# Interface mutations in a nanobody designed against a Bacillales nucleotidyltransferase

The target was a nucleotidyltransferase from Bacillales.

Target sequence: MPLQMNDNERTAVRDLLQRIKAEFGVKRLLIFGSRARGEADQYSDIDLLVLTEKTRTIQDRYRLSDISADVSIAYGVALNCLYYNEDDWKSGESVNPRLKANIEREGIELEFQC

Starting nanobody (VHH), with each chain numbered sequentially: QWQLVESGGGLVQAGGSLRLSCTASGFTFSNALMGWYRQTAGNEREWVAWITGGGGTFYADSVKGRFTISRDNAKNTVYLQMNSLKPEDTAVYYCAAYEILIDTLERDYYWGQGTPVTVSS

This is the structural model for those sequences.
Amino acid sequence: MPLQMNDNERTAVRDLLQRIKAEFGVKRLLIFGSRARGEADQYSDIDLLVLTEKTRTIQDRYRLSDISADVSIAYGVALNCLYYNEDDWKSGESVNPRLKANIEREGIELEFQC
Amino acid sequence: QWQLVESGGGLVQAGGSLRLSCTASGFTFSNALMGWYRQTAGNEREWVAWITGGGGTFYADSVKGRFTISRDNAKNTVYLQMNSLKPEDTAVYYCAAYEILIDTLERDYYWGQGTPVTVSS
């Protein structure tokens, strides 16, 4: 059965979103990979696509990575975030086309109020 | 208020086909994880198929190659095309919507009322 997250893992993702939403202008959040496909165990990474209003910079990548690591430690989970500007993602110009196609097919939206 | 209404169930002979429909209202359909479950008397609901907002499809092993799930976002409708039906496919079929409200951690699923399917030998 697809989409595999327990209550602790869901709470970790909520905490991550709370920390990044305003700072990066998060527009959409999707889970993909083995957790979305139903092929995960409790030790599998939680793969997240983060689509933002903010233009992707190297400094923003470092900040997101630091926040993701802090949440991962706090909850005992492994968050793995891909970060893109939403318009860049839609256009696909700077995105690996196979990666984009796979995530768009299997990815499951995590809803939130902006 | 989310509402899911199934239709298309009935009686069919083994080897036959049926197409189930599920129309949704009261939520953002285009992003929702939608699917079908089925239940026989005295048993838990069994997952049959899911479809993502992006059109990715997943099937239980017991139905792979025989059932096809699809969605029409303009009509807020999910379909289950059931081919090569077997007597063991006899069940009440339920449409399900799964919306993950990560802000509140509310509600995992919404269910329809069910549509009965009987496959005779």
């Amino acid at each position: 059965m697809p989409l595999q997250m327990n209550d602790n893992e869901r709470t970790a993702v909520r905490d991550l979103l709370q920390r990044i939403k305003a700072e990066f202008g998060v527009k959409r959040l999707l889970i993909f990979g083995s957790r979305a496909r139903g092929e995960a165990d409790q030790y599998s990474d939680i793969d997240l696509l983060v689509l933002t209003e903010k233009t992707r910079t190297i400094q923003d990548r470092y900040r997101l990575s630091d926040i993701s690591a802090d949440v991962s430690i706090a909850y005992g989970v492994a968050l793995n975030c891909l970060y893109y500007n939403e318009d860049d993602w839609k256009s696909g110009e700077s995105v690996n086309p196979r990666l984009k196609a796979n995530i768009e097919r299997e990815g499951i939206e995590l809803e939130f109020q902006c | 208020q989310w509402q899911l209404v199934e239709s298309g169930g009935g009686l069919v002979q083994a080897g036959g086909s049926l197409r189930l429909s599920c129309t949704a209202s009261g939520f953002t359909f285009s992003n929702a994880l939608m699917g079908w479950y089925r239940q026989t008397a005295g048993n838990e609901r069994e997952w049959v198929a899911w479809i993502t907002g992006g059109g990715g499809t997943f099937y239980a092993d017991s139905v792979k190659g025989r059932f096809t799930i699809s969605r029409d976002n303009a009509k807020n409708t999910v379909y289950l095309q059931m081919n090569s039906l077997k007597p063991e496919d006899t069940a009440v079929y339920y449409c399900a919507a799964y919306e993950i409200l990560i802000d509140t951690l509310e509600r995992d699923y919404y269910w329809g009322q069910g549509t009965p399917v009987t496959v005779s030998s």

All structures and binding effects described here were computed, and none was measured.

## CDR3 and CDR2 contacts

The CDR3 mutation L105F was predicted to be a large loss for binding. In the starting design, Leu105 lay against Arg10 and Arg14 on a target helix, and its backbone hydrogen-bonded to Arg10. The mutant could not be placed reliably on the target, so no new contacts were available to explain the loss.

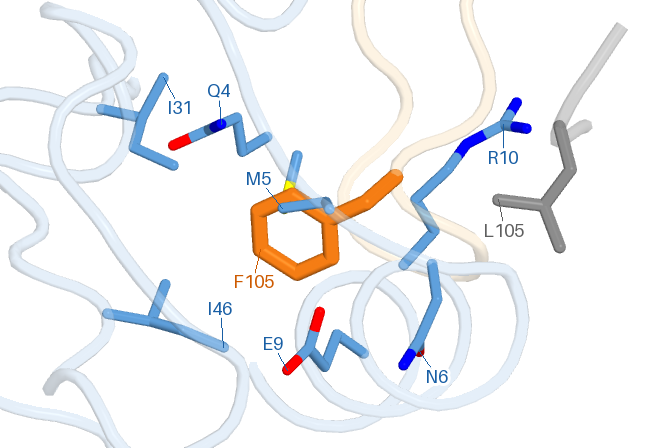
L105F laid onto the parent pose near target Asn6, Glu9 and Arg10, with the old side chain gray, the new one orange and target residues blue. Throughout, dashed lines are the polar contacts of just the one model drawn; the text follows the consensus of the predictions, so the two can differ.

With W50L+G54N+D103M, the nanobody was expected to bind far worse. In CDR2, Trp50 had covered target Met1 and Pro2, while Gly54 grazed target Glu104 and Arg105. In CDR3, Asp103 had contacted target Phe112 and hydrogen-bonded to the Gln113 backbone. No dependable complex emerged, and the loss could not be assigned to any one mutation.

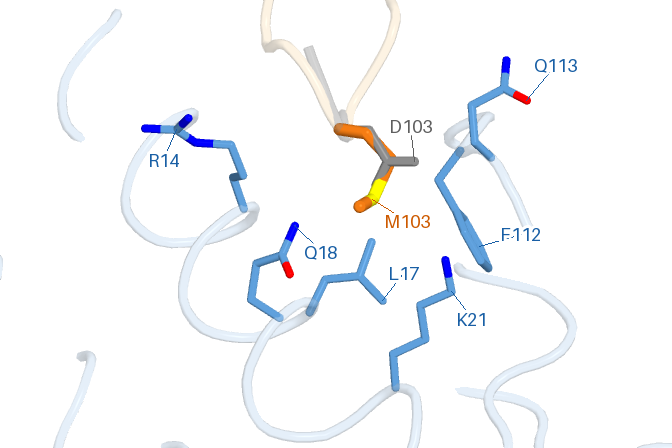
D103M with target Arg14, Leu17, Phe112 and Gln113.

On the prediction, I100T+I102V+Y109R made binding much weaker. CDR3 residues Ile100 and Ile102 had both formed backbone hydrogen bonds with target Glu111, their side chains together covering target Leu3, Val13, Leu110 and Phe112. Binder Tyr109 had only brushed target Met1. Reduced hydrophobic packing was a plausible cause, but the mutant's pose was uncertain and the three effects could not be separated.

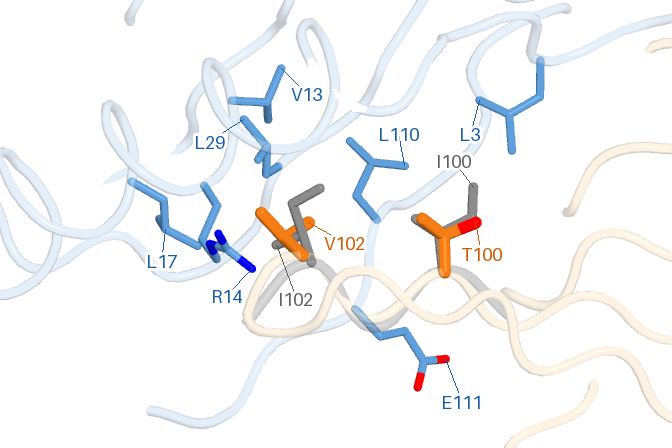
I102V and I100T with target Leu3, Val13, Leu110 and Glu111.

G56L, in CDR2, counted as a predicted gain for binding. Gly56 had made a main-chain hydrogen bond with target Arg105, whereas leucine rested against target Glu106 in the same helix. The added side-chain packing apparently outweighed the loss of that bond and of contacts from binder Trp47 to target Pro2 and binder Phe58 to target Glu106. This mutant became the parent sequence.

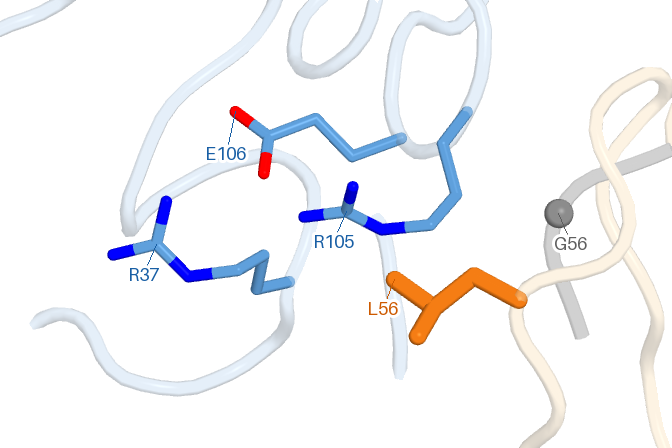
G56L with target Arg37, Arg105 and Glu106.

## CDR3 between the Arg10 helix and the Glu111 loop

When I102R was introduced, the nanobody was predicted to bind far worse. Ile102 had nestled among target Arg10, Val13, Leu110 and Phe112, and the mutant gave no trustworthy pose. A long, positively charged side chain was probably ill suited to this largely nonpolar site, which already had an arginine at its edge.

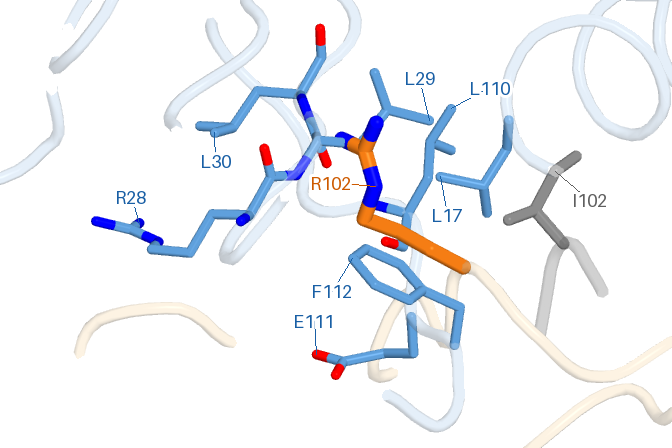
I102R laid onto the parent pose, with target Leu17, Leu29, Leu110 and Phe112.

As modelled, L105Y left binding about the same. Leu105 had touched target Arg10, Thr11 and Arg14, and tyrosine kept only Arg14. New hydrogen bonds may have compensated, linking the backbones of binder Leu101 and Thr104 to target Arg10 and that of binder Ile102 to target Arg14. Because this ring was tolerated, albeit in a different parent, bulk alone did not explain the phenylalanine result. Leu105 was retained.

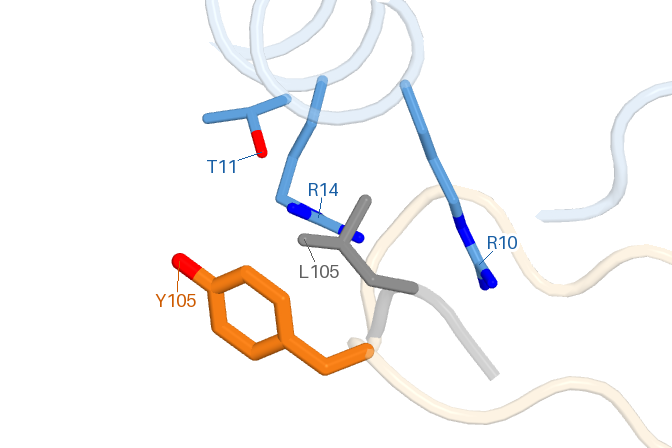
L105Y with target Arg10, Thr11 and Arg14.

L101Y emerged as a gain in predicted binding. Leu101 had scarcely reached target Glu111, whereas tyrosine packed against it, and binder Glu99 ceased to do so. The broad ring may have been a better neighbour for the target glutamate than another acidic side chain. L101Y joined G56L in the parent sequence.

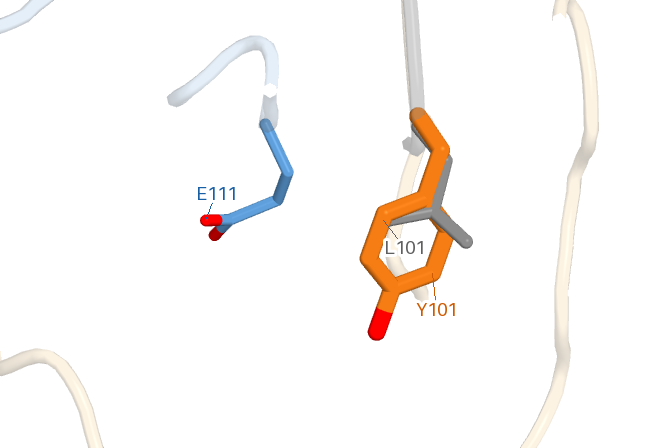
L101Y with target Glu111.

## Around target Arg37, Arg105 and Leu110

With F58R in CDR2, the nanobody was expected to bind worse. Phe58 had rested on target Pro2 and Arg37. Arginine instead hydrogen-bonded to the Arg37 backbone and formed a salt bridge with target Glu39. Nearby, binder Leu56 reached target Arg37 and binder Tyr98 reached target Pro2, while framework Trp47 left target Met1. The new interactions apparently did not repay the lost aromatic packing, perhaps because charged groups must shed water to pair.

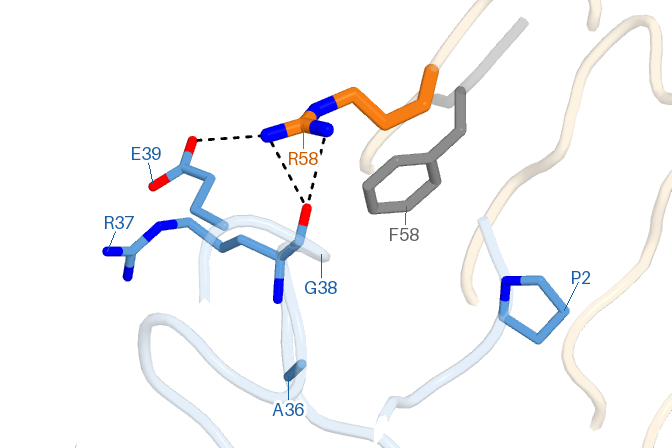
F58R with target Pro2, Arg37 and Glu39.

According to the prediction, L56E made binding much weaker. Leu56 had lain against target Arg105 and Glu106, and the mutant found no convincing position on the target. Replacing a nonpolar contact with a carboxylate beside target Glu106 may have introduced repulsion that the nearby arginines did not offset.

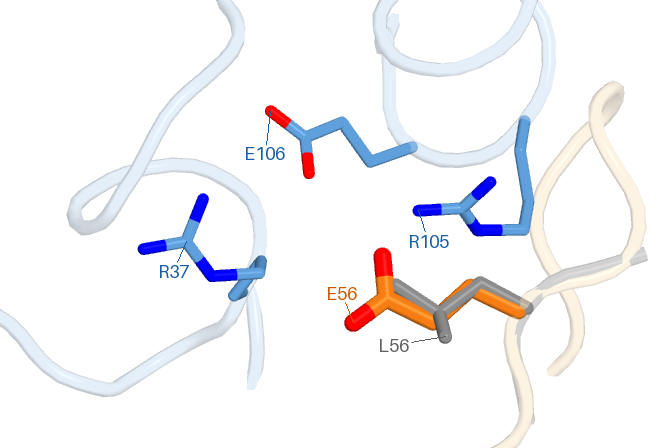
L56E laid onto the parent pose, with target Arg37, Arg105 and Glu106.

I102S amounted to a large predicted loss. In this parent sequence, CDR3 Ile102 contacted target Arg10, Val13 and Leu110 while pairing with the Glu111 backbone. Serine could in principle have kept that pairing, but it was probably too small and polar to replace the packing. The mutant complex was too uncertain to confirm this.

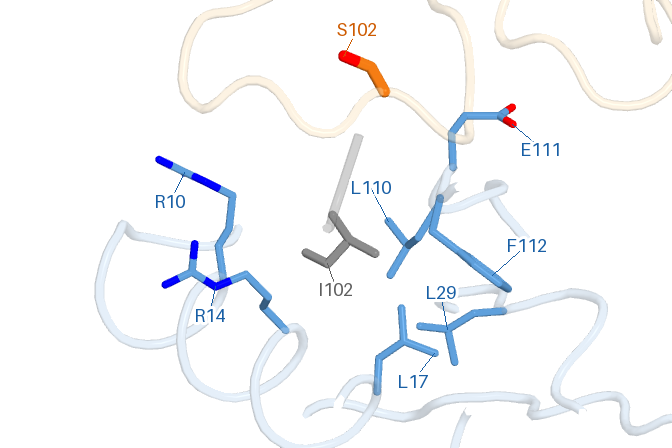
I102S laid onto the parent pose, with target Arg10, Leu17, Leu110 and Glu111.

When G54Y was made in CDR2, the nanobody was predicted to bind far worse. Gly54 had only skimmed target Glu104 and Arg105, whereas tyrosine packed against both, reached target Gly107 and hydrogen-bonded to target Arg28. However, binder Thr52 lost its hydrogen bond to the Arg105 backbone, and binder Leu56 lost contact with the same residue. Making room for the ring appeared to unseat the neighbouring part of the loop.

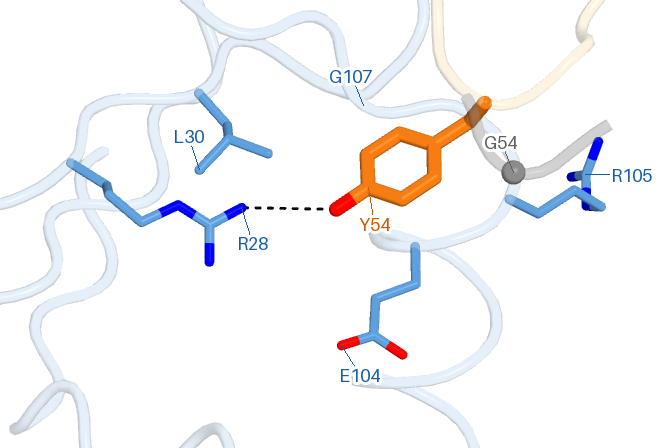
G54Y with target Arg28, Glu104, Arg105 and Gly107.

## The CDR3 site and surrounding charges

In the calculation, E99R made binding stronger. CDR3 Glu99 had held a negative charge close to target Glu111, and arginine replaced that likely repulsion with a salt bridge. The backbone of binder Leu105 also regained a hydrogen bond to target Arg10. E99R was carried into the parent sequence.

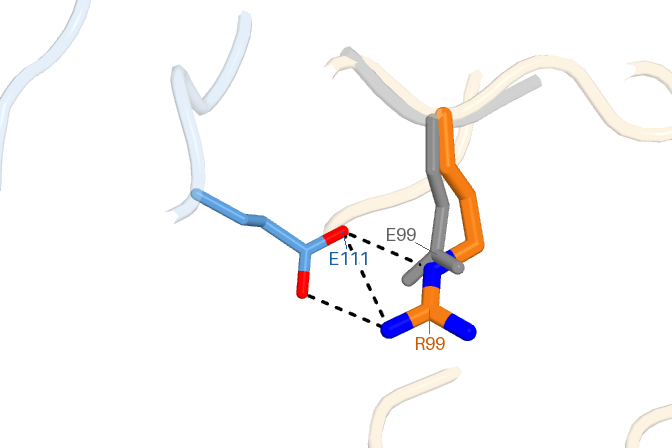
E99R with target Glu111.

I102V, on its own, was a loss for predicted binding. Valine preserved the backbone pairing with target Glu111 and the contacts with Val13, Arg14 and Leu110, but touched target Leu17 in place of Arg10. The penalty was milder than with arginine or serine, suggesting that the site preferred an aliphatic side chain and was sensitive to even one missing carbon.

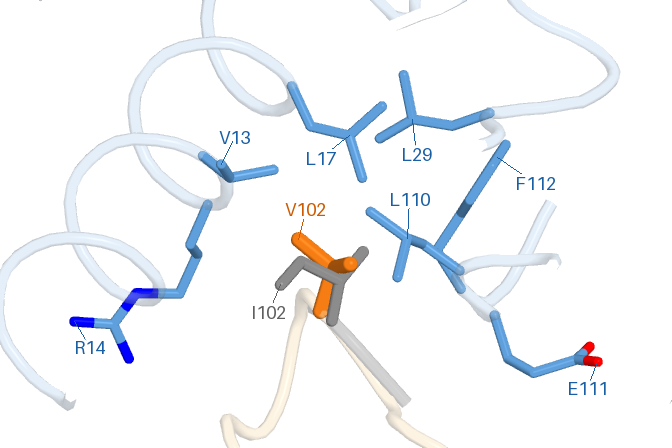
I102V with target Val13, Arg14, Leu17 and Leu110.

With G54R in CDR2, the nanobody was expected to bind far worse. Where glycine had made little contact, arginine packed along target Glu104, Arg105 and Gly107, formed salt bridges with Glu104 and Glu109, and hydrogen-bonded to the Gly107 backbone. It also approached the like charge of target Arg28. As with tyrosine, binder Thr52 and Leu56 lost their hold on target Arg105, which pointed to loop displacement as the shared cause.

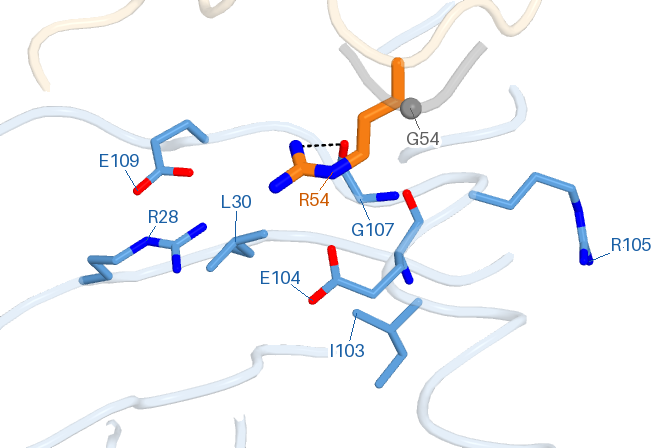
G54R with target Arg28, Glu104, Arg105, Gly107 and Glu109.

On the prediction, R99E+E106R+R107E in CDR3 made binding stronger. Binder Arg107 had hydrogen-bonded to the target Met5 backbone but pressed against the like-charged target Arg10, with which Glu107 now formed a salt bridge. Binder residue 106 went from a marginal contact with Arg10 to no lasting contact, and residue 99 traded its salt bridge for the original like-charge pairing with target Glu111.

Elsewhere, binder Leu56 gained contact with target Arg37 and binder Ile100 with target Arg10, while binder Leu105 lost its backbone bond to Arg10. The charge reversal at 107 was a plausible contributor, but no mutant isolated it. All three mutations entered the parent sequence, undoing E99R.

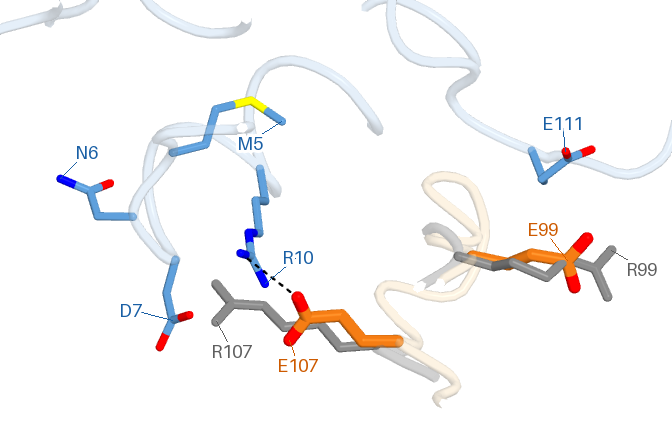
R107E and R99E with target Met5, Arg10 and Glu111.

## CDR1, CDR3 and the CDR2 patch at target Arg37

N31F+Y98M+Y101K registered as a predicted loss. In CDR1, residue 31 shifted from target Glu109 to Arg28. In CDR3, Met98 did not maintain the contact that tyrosine had made with target Leu3, while Lys101 still lay against target Glu111. Binder Ile100 and Leu105 also lost contact with target Arg10 and Thr11, respectively. Removing two aromatic rings may have loosened CDR3 packing, although the individual effects were unresolved.

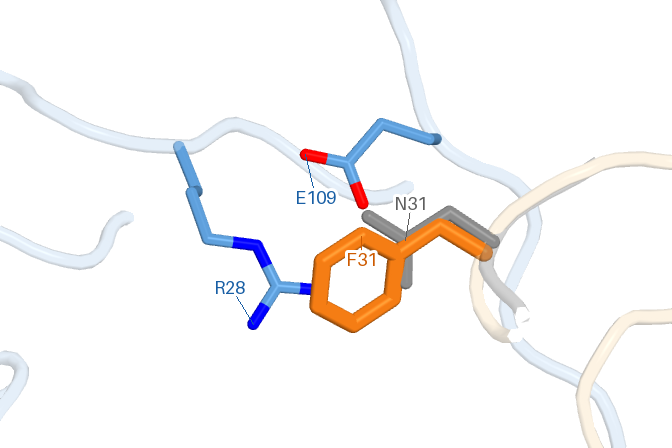
N31F with target Arg28 and Glu109.

When F58A was introduced, the nanobody was predicted to bind worse. The CDR2 ring had covered target Pro2 and Arg37, whereas alanine made no persistent contact, and binder Ile100 also slipped from target Arg10. Together with F58R, this suggested that position 58 needed a broad nonpolar surface.

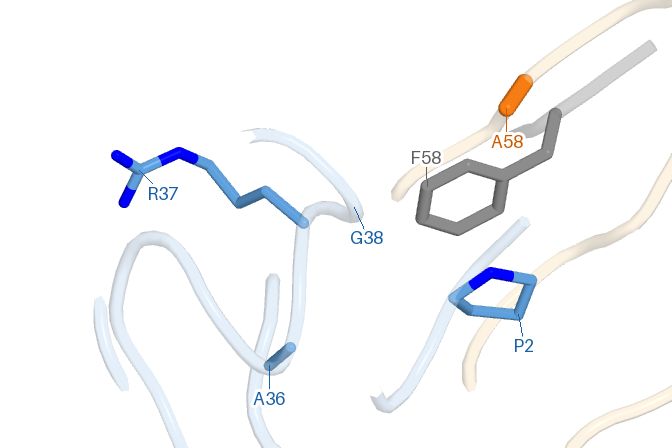
F58A with target Pro2, Ala36, Arg37 and Gly38.

As modelled, L56N made binding weaker. Leu56 had spanned target Arg37, Arg105 and Glu106, but asparagine engaged only Arg105, through packing and a main-chain hydrogen bond. Target Met1 also exchanged binder Trp47 for binder Leu33, Tyr98 and Tyr109. Since asparagine is close to leucine in shape, the result suggested that nonpolar character mattered here.

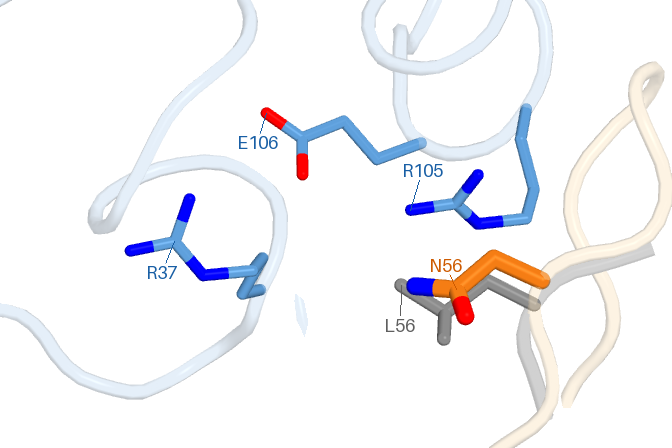
L56N with target Arg37, Arg105 and Glu106.

The reversion L56G was a loss for computed binding. Glycine restored the main-chain hydrogen bond with target Arg105 but gave up the leucine's packing on Arg37, Arg105 and Glu106. Binder Trp47 and Thr52 picked up target Pro2 and Glu106, respectively, while binder Ile100 lost target Leu3 and Arg10. The preference for leucine thus held in a second background.

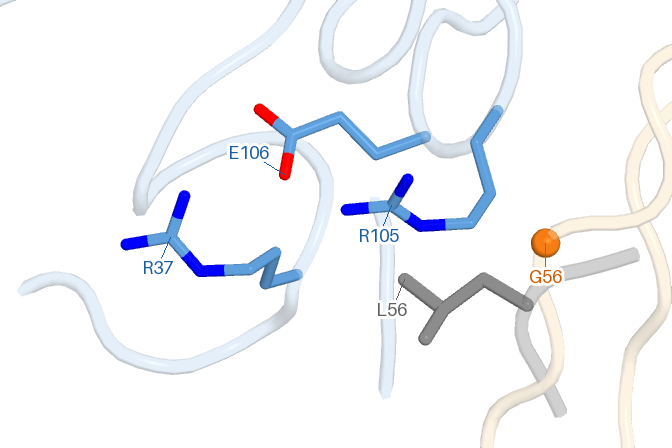
L56G with target Arg37, Arg105 and Glu106.

## The interface as a whole

The best design carried G56L+L101Y+E106R+R107E. It was predicted to bind far better than the starting nanobody, and its interface was modelled with confidence.

Final sequence: QWQLVESGGGLVQAGGSLRLSCTASGFTFSNALMGWYRQTAGNEREWVAWITGGGLTFYADSVKGRFTISRDNAKNTVYLQMNSLKPEDTAVYYCAAYEIYIDTLREDYYWGQGTPVTVSS

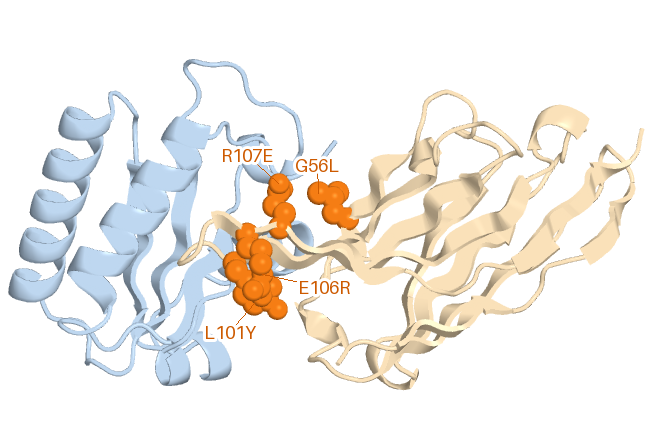
The whole final complex, with the target pale blue, the binder pale orange and side chains that differ from the start shown as orange spheres.

In CDR3, the predictions favored Ile100 and Ile102 paired with the backbone of target Glu111, their side chains covering target Leu3, Val13 and Leu110. Isoleucine at 102 outperformed valine and far outperformed serine and arginine. Tyrosine was preferred to leucine at binder position 101, while position 105 accepted leucine or tyrosine but fared badly with phenylalanine. Complementary charge also appeared useful: binder Arg99 opposite target Glu111 helped on its own, although the best design lacked it, and binder Glu107 opposite target Arg10 belonged to a favorable combination.

In CDR2, the predictions favored nonpolar packing, with Leu56 across target Arg37, Arg105 and Glu106, and Phe58 on target Pro2 and Arg37. Binder Trp50 covered the target's first two residues but was never varied alone. Position 54 was best left as glycine, which preserved the hydrogen bond from binder Thr52 to target Arg105. The changes to avoid were small, polar or charged replacements at 56, 58 and 102, and bulky ones at 54. At 54 and 58, predicted binding fell even when the new side chain added hydrogen bonds or salt bridges.